# Substitutions in an antibody against phosphoribosyl-ATP pyrophosphohydrolase

The target, phosphoribosyl-ATP pyrophosphohydrolase from Alphaproteobacteria: MTRTLADLTALVATVSDMYEAETGVRRDDDWYALKMQEELGELIAEHLRLTGRGRRKNLSDSEIRDARSDEAADLLAFLLLYARRNGIDLDAALEQKWFSYLRPASESG

The starting antibody Fv, numbered sequentially along each chain: VH: QVQLVQSGAEVKKPGASVKVSCKASGYTFKMYFIHWVRQAPGQGLEWMGYILKGFDVEKYNEKFRGKATMTSDTSASTAYMELSSLRSDDTAVYYCARSSPIQVALDYWGQGTTVTVSS VL: DIVMTQSPSTLSASVGDRVTITCKASQDIDDDLAWYQQKPGKAPKLLISDATSLQSGVPSRFSGSGSGTEFTLTISSLQPDDFATYFCQQYKELPRTFGQGTKLEIK

Predicted structure:
Amino acid sequence: MTRTLADLTALVATVSDMYEAETGVRRDDDWYALKMQEELGELIAEHLRLTGRGRRKNLSDSEIRDARSDEAADLLAFLLLYARRNGIDLDAALEQKWFSYLRPASESG
Amino acid sequence: QVQLVQSGAEVKKPGASVKVSCKASGYTFKMYFIHWVRQAPGQGLEWMGYILKGFDVEKYNEKFRGKATMTSDTSASTAYMELSSLRSDDTAVYYCARSSPIQVALDYWGQGTTVTVSS
Amino acid sequence: DIVMTQSPSTLSASVGDRVTITCKASQDIDDDLAWYQQKPGKAPKLLISDATSLQSGVPSRFSGSGSGTEFTLTISSLQPDDFATYFCQQYKELPRTFGQGTKLEIK
Repeated sequence: MTRTLADLTALVATVSDMYEAETGVRRDDDWYALKMQEELGELIAEHLRLTGRGRRKNLSDSEIRDARSDEAADLLAFLLLYARRNGIDLDAALEQKWFSYLRPASESG
Repeated sequence: QVQLVQSGAEVKKPGASVKVSCKASGYTFKMYFIHWVRQAPGQGLEWMGYILKGFDVEKYNEKFRGKATMTSDTSASTAYMELSSLRSDDTAVYYCARSSPIQVALDYWGQGTTVTVSS
Repeated sequence: DIVMTQSPSTLSASVGDRVTITCKASQDIDDDLAWYQQKPGKAPKLLISDATSLQSGVPSRFSGSGSGTEFTLTISSLQPDDFATYFCQQYKELPRTFGQGTKLEIK
């Protein structure tokens, strides 16, 4: 079953709402931006461990790769939430900025 | 499998501090709450607080505010609890345990860390 | 804080007996209640969550009931392995609080 970015955003939002309900965490505008920065930092840290430029903490390559996958998922989740909160249509933004290069050259009329 | 492994027993003098660790494996560490629960000799269980790194949340039982400090290191999948200004009545077994929004009860527990405070 | 009061404090029973342990909350906690078993020298083990939901791997002779302010843990046919102390715990609000425990002694 293929999920769209909208489908993924809805699922991630449901999970985020469950944590807010349990903890009372204040998810204001800045919180989402700060969470993205945190998750990107964690992803980079795991990457550097795999390339030999970070502290391994007695972890195997397999464990570090699993952690890296987890951090990538976290970063994506908070980007989706950030986009949702700010009314950013990621499909449209990708189409305009990136995917336009996949179309044949435009012709005037 | 889910496992919480705590650091070994500690013997301390009054006034010292101690830092207990709780290393998690078998699940996504930062998406689960880590709770700390103490049990004084021959006594019941007392909830001290929890930490949830994925959402940057910490909650303390007011009884332990200023006594206990909970932290975590996501890259090591390890939670920590530091007890400061130890007194003899801080002698207890300290447990870590986990929960989530789906399983709010404490479904997995560490083996406990005995902290003994004596002169 | 929500006070959780268990009764009895100590219970002696024989293998095969049906035993009931009660837990009373000082205010309505819906079904936000767990039961734990703790054997000497060991960490507590979750038996039941949400007042009635039996954890995977827990024998079916254990059951929970109740809602609101009164809850019971029942062991339908006591086994030697059931010697332990049992705790209830509410998770309706913070701070989380436990009952004082019920020590089950097997004759």

None of these antibodies has been made or tested, so all structures and binding effects are computed predictions.

## 1. H:F33T

What happens when threonine replaces phenylalanine in CDR-H1? (H: and L: mark the antibody's heavy and light chains; target residues have no prefix.)

Prediction: The variant is predicted to bind worse than the starting design, which remains the reference, meaning the best design so far. H:F33 rests against Y19, E22 and T23, whereas the threonine variant cannot be placed reliably on the target. A small polar side chain probably cannot cover the same surface.

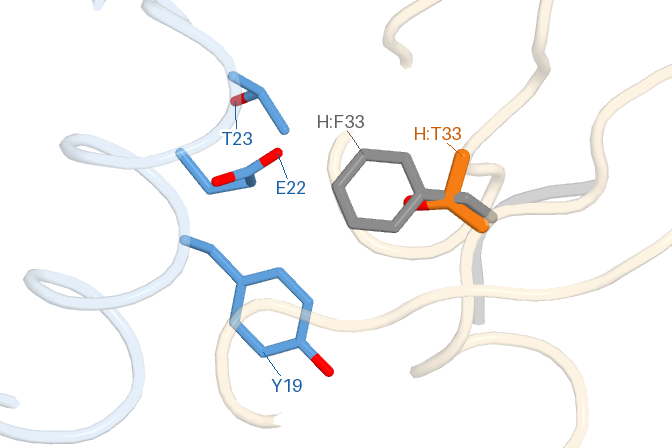
H:F33T beside Y19, E22 and T23, with the old side chain gray, the new one orange and target residues blue. Each close-up shows one of several predicted models, with close polar atoms joined by dashes; a bond that most other predictions lack is treated as absent in the text.

## 2. H:F33V and H:D56S

How does valine in CDR-H1 fare alongside serine in CDR-H2?

Prediction: This pair is predicted to bind worse and is dropped. It removes both the ring against Y19, E22 and T23 and an aspartate that forms a salt bridge with K35. No dependable model of the complex emerges, and this variant cannot separate the two effects.

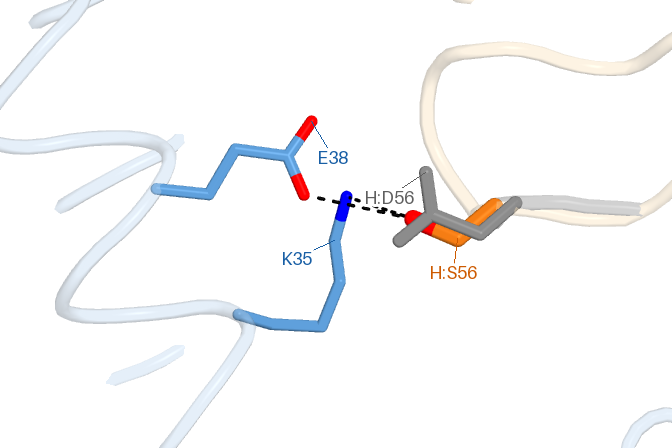
H:D56S with target residues K35 and E38.

## 3. H:T28H

What does exchanging a CDR-H1 threonine for histidine do?

Prediction: The antibody is predicted to bind better and becomes the reference. Threonine only grazes D70, while histidine lies against it and hydrogen-bonds to D74. The longer side chain plausibly brings a donor within reach of this acidic stretch of helix. In the framework, the hydrogen bond from H:S75 to R49 switches to a backbone one.

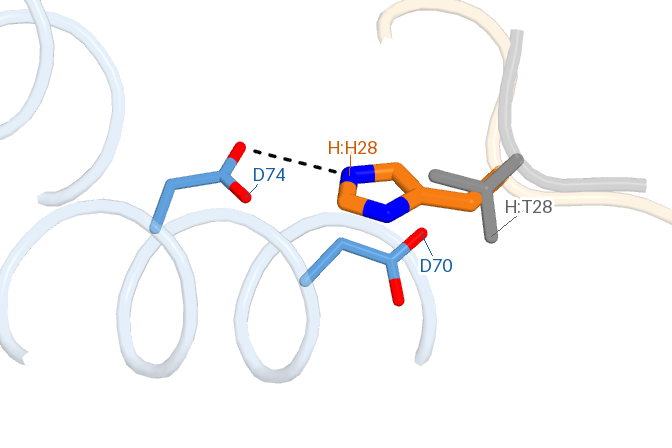
H:T28H with target residues D70 and D74.

## 4. H:M31A and H:F33Y

What if CDR-H1 trades methionine for alanine and phenylalanine for tyrosine?

Prediction: The variant is predicted to bind far worse, so the reference stands. Both original side chains lean on Y19, to which H:M31 also makes a backbone hydrogen bond. The new binding geometry is uncertain. Alanine offers less nonpolar surface and tyrosine's hydroxyl needs extra room, so either could be responsible.

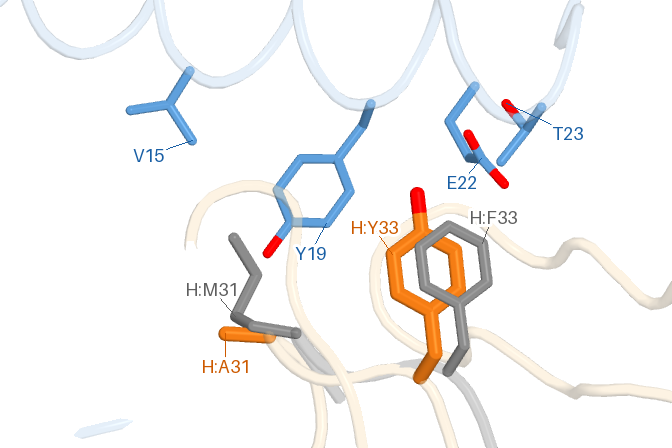
H:M31A and H:F33Y with V15, Y19, E22 and T23.

## 5. H:Y32H and H:V104P

How do histidine in CDR-H1 and proline in CDR-H3 affect binding?

Prediction: With both, the antibody is predicted to bind better, and both join the reference. H:Y32 only brushes Y19, as H:V104 does E22, and neither replacement holds a lasting contact. H:H28 moves its hydrogen bond from D74 to D70 and loses its packing there, while H:I102 leaves M18. These contacts do not explain the gain.

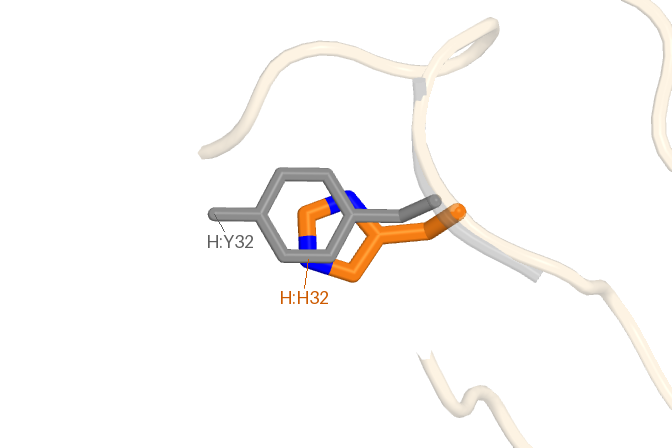
H:Y32H, with no target residue near enough to draw.

## 6. H:H28N and H:F33A

What follows when two CDR-H1 rings give way to asparagine and alanine?

Prediction: Worse binding is predicted, and neither substitution is kept. The hydrogen bond to D70 disappears, as does the ring's packing against Y19, E22 and T23. Neither new residue engages the target consistently. Added packing in CDR-H3, from H:P101 to E22 and H:I102 to M18, apparently fails to compensate.

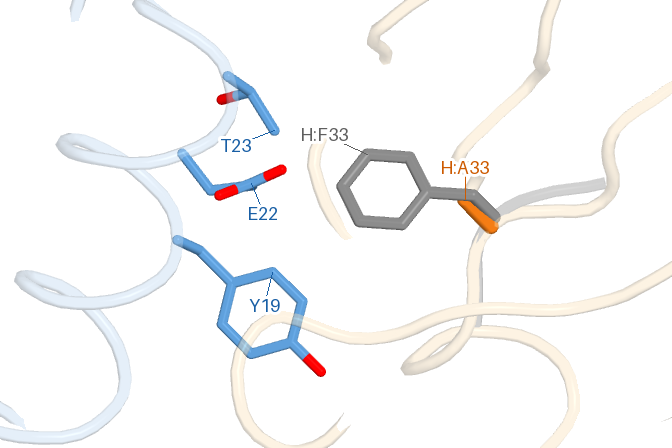
H:F33A with Y19, E22 and T23.

## 7. H:K30R and H:K59I

What if a CDR-H1 lysine becomes arginine and a CDR-H2 lysine becomes isoleucine?

Prediction: The result is predicted to bind worse, leaving the reference unchanged. Arginine keeps the salt bridges to E39, E42, E71 and D74 but approaches the positively charged K35, and H:H28 loses its bond to D70. Isoleucine settles against T23, which its predecessor hardly reaches, and neighbouring loop residues gain contacts with R27 and W31. Repulsion and the lost bond may outweigh those gains.

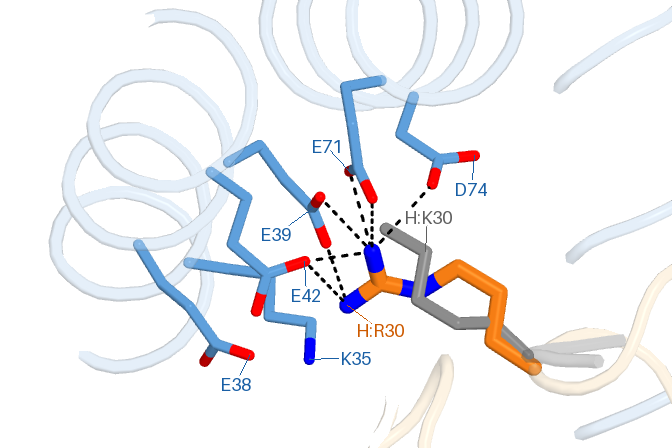
H:K30R among K35, E38, E39, E42, E71 and D74.

## 8. H:D56N and H:V57L

What is the effect of two adjacent, conservative substitutions in CDR-H2?

Prediction: This variant is predicted to bind far worse and is set aside. Leucine preserves valine's packing against T23 and V25, while asparagine exchanges the K35 salt bridge for a hydrogen bond to E38. Nearby, H:K53 loses its salt bridge to E38 and H:F55 leaves S16. That suggests a disturbed loop, though neither substitution can be singled out.

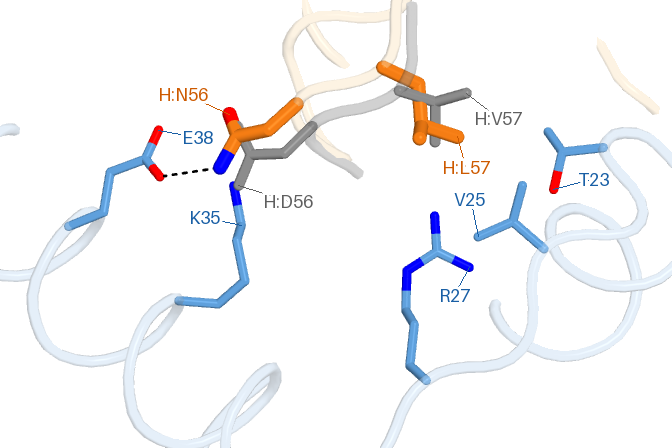
H:D56N and H:V57L with T23, V25, R27, K35 and E38.

## 9. H:F33V

How does this CDR-H1 valine fare alone?

Prediction: The antibody is predicted to bind far worse, so phenylalanine stays. Valine keeps none of the ring's contacts with Y19, E22 and T23, suggesting that hydrophobicity without reach is insufficient. The salt bridge from H:K53 to E38 also goes, while H:H28 switches to D74 and H:D56 gains a hydrogen bond to W31.

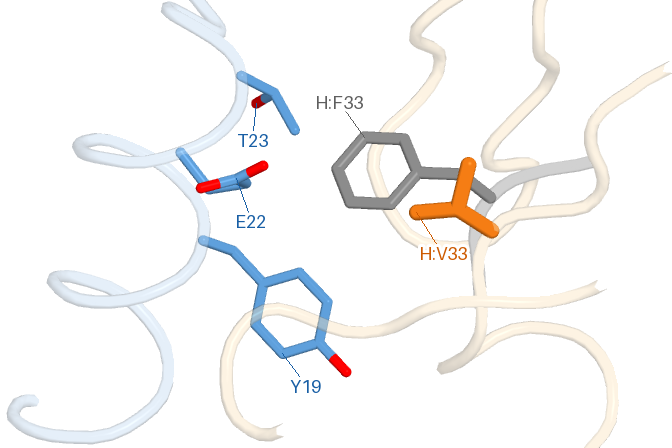
H:F33V with Y19, E22 and T23.

## 10. H:F55L and H:K59I

What happens when CDR-H2 takes on leucine and isoleucine?

Prediction: Far worse binding is predicted, and the reference is retained. H:F55 nestles against S16, Y19 and W31, whereas H:K59 only skims T23. The variant has no trustworthy placement. Losing a ring among aromatic neighbours is a plausible cause, but H:K59I may contribute.

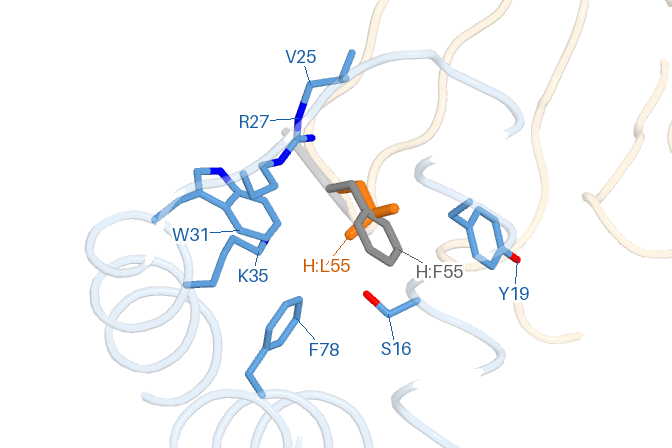
H:F55L with S16, Y19, V25, R27, W31, K35 and F78.

## 11. H:G54L and L:D30S

What if leucine replaces a CDR-H2 glycine while serine replaces a CDR-L1 aspartate?

Prediction: This combination is predicted to bind better and is the new reference. Leucine retains glycine's backbone hydrogen bond to K35 and adds packing against Y19 and F78. Its neighbour H:F55 extends its contacts to E20, V25 and R27. Neither L:D30 nor L:S30 steadily meets the target, so covering aromatic surface is the likelier explanation, although no variant isolates it.

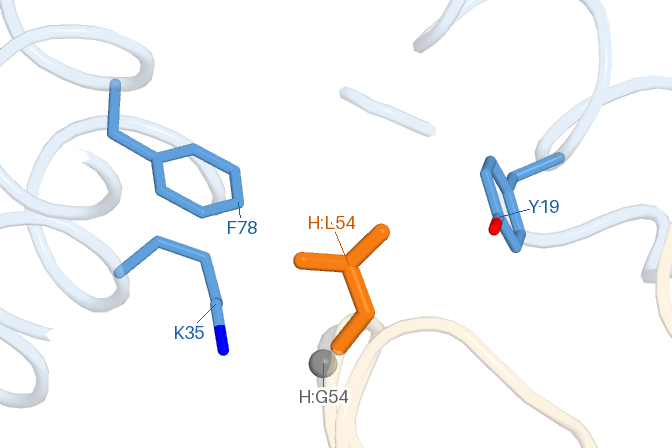
H:G54L with Y19, K35 and F78.

## 12. H:F55P

How does proline compare with phenylalanine at the next CDR-H2 position?

Prediction: The proline variant is predicted to bind far worse and is discarded. It still meets Y19, V25 and W31 and adds T23, but gives up S16, E20 and R27. Both H:F33 and H:L54 lose Y19, and H:K53 loses E38. Proline's smaller surface and constrained backbone may unsettle the surrounding interface.

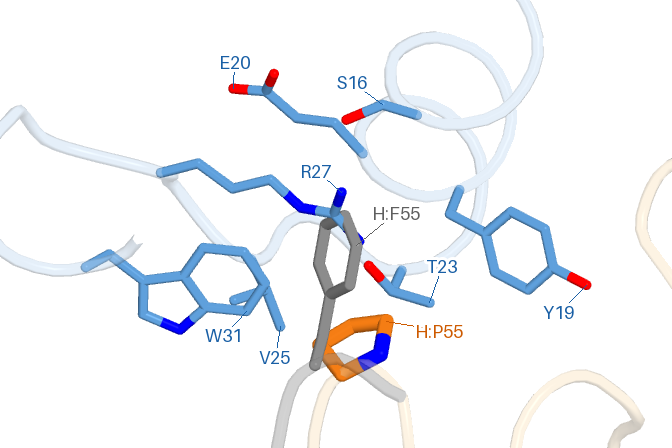
H:F55P with S16, Y19, E20, T23, V25, R27 and W31.

## 13. H:D56S

What does this CDR-H2 serine do by itself?

Prediction: The variant is predicted to bind about as well as the reference, which keeps its aspartate. Aspartate pairs with K35 but sits near the negatively charged E38. Serine hydrogen-bonds to both, and H:K53 adds a backbone hydrogen bond to K35. The new bonds and relieved repulsion seem to offset the lost salt bridge.

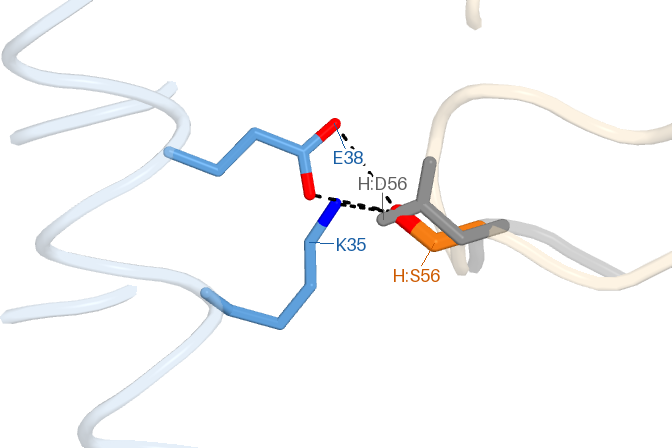
H:D56S with K35 and E38.

## 14. H:L52D and H:D56F

What if CDR-H2 gains an aspartate at one position and exchanges another for phenylalanine?

Prediction: The antibody is predicted to bind far worse, and neither change carries forward. In the reference, H:L52 lies against Y19 and H:D56 pairs with K35; the variant's contacts cannot be modelled with confidence. Either a charge against the aromatic ring or a bulky nonpolar group beside K35 and E38 could be costly.

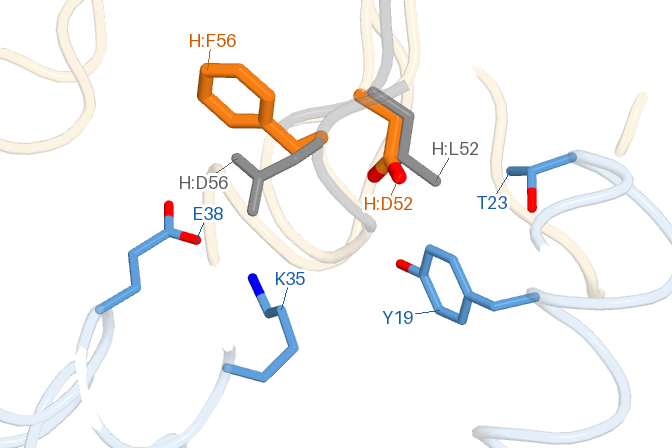
H:L52D and H:D56F with Y19, T23, K35 and E38.

## 15. H:K30R and H:L52N

How does arginine in CDR-H1 combine with asparagine in CDR-H2?

Prediction: Together they give a variant predicted to bind far worse, so the reference holds. Arginine lies against D70 but loses the E42 salt bridge, and asparagine scarcely reaches Y19, where leucine packs. Hydrogen bonds from H:H28 to D70 and H:S75 to K57 also vanish. Both the acidic and aromatic patches appear less well matched.

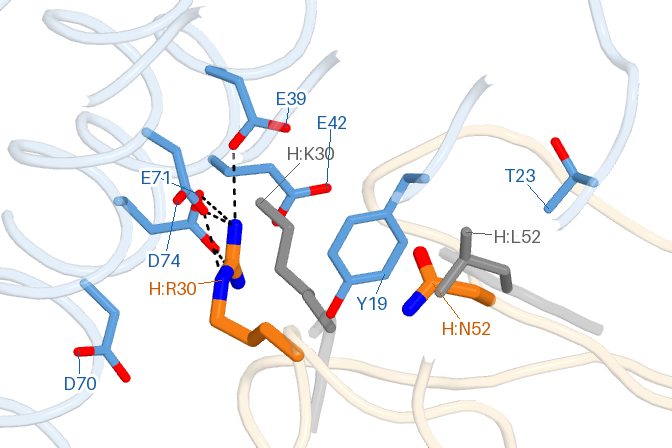
H:K30R and H:L52N with Y19, T23, E39, E42, D70, E71 and D74.

## 16. H:K30R

What does the CDR-H1 arginine do alone?

Prediction: This variant is predicted to bind worse, and lysine stays. Arginine bridges to E39, E71 and D74, but misses E42 and comes close to K35. Across its variants, the broader guanidinium group seems to fit this acidic cluster less neatly than lysine's compact amine.

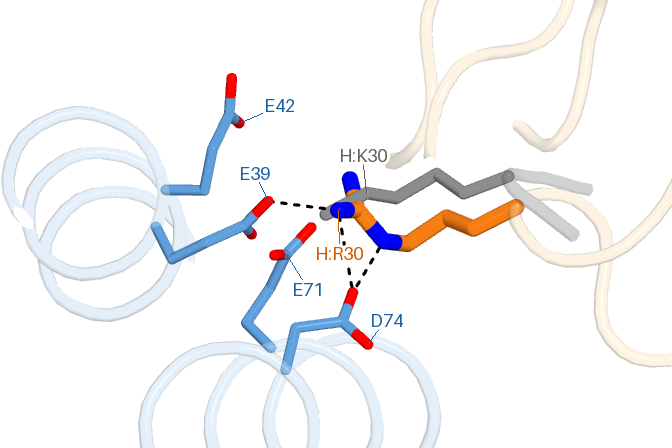
H:K30R with E39, E42, E71 and D74.

## What the predictions favor

The best design overall carries H:T28H, H:Y32H, H:G54L, H:V104P and L:D30S: VH: QVQLVQSGAEVKKPGASVKVSCKASGYHFKMHFIHWVRQAPGQGLEWMGYILKLFDVEKYNEKFRGKATMTSDTSASTAYMELSSLRSDDTAVYYCARSSPIQPALDYWGQGTTVTVSS VL: DIVMTQSPSTLSASVGDRVTITCKASQDISDDLAWYQQKPGKAPKLLISDATSLQSGVPSRFSGSGSGTEFTLTISSLQPDDFATYFCQQYKELPRTFGQGTKLEIK

It is predicted to bind far better than the starting antibody, with a confidently modelled interface.

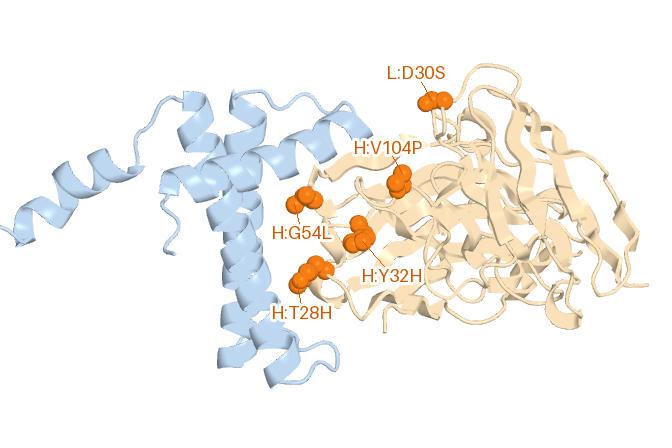
The final complex, with the target pale blue, the antibody pale orange and side chains that differ from the start as orange spheres.

The predictions favor broad nonpolar coverage around Y19, supplied by H:M31, H:F33, H:L52, H:L54, H:F55 and H:P101. Single substitutions give the clearest support to the phenylalanines H:F33 and H:F55, while the evidence for H:M31, H:L52 and H:L54 comes only from paired changes.

On the acidic patch, they favor lysine at H:30 for E39, E42, E71 and D74, and histidine at H:28 for hydrogen bonding to D70 or D74. H:K53 and L:R96 supply further salt bridges, though neither is varied. Beside K35 and E38, H:56 accepts aspartate or serine.

The predictions argue against shrinking either phenylalanine or putting arginine at H:30. More tentatively, they discourage polar residues at H:52 and changes that pull H:K53 away from E38.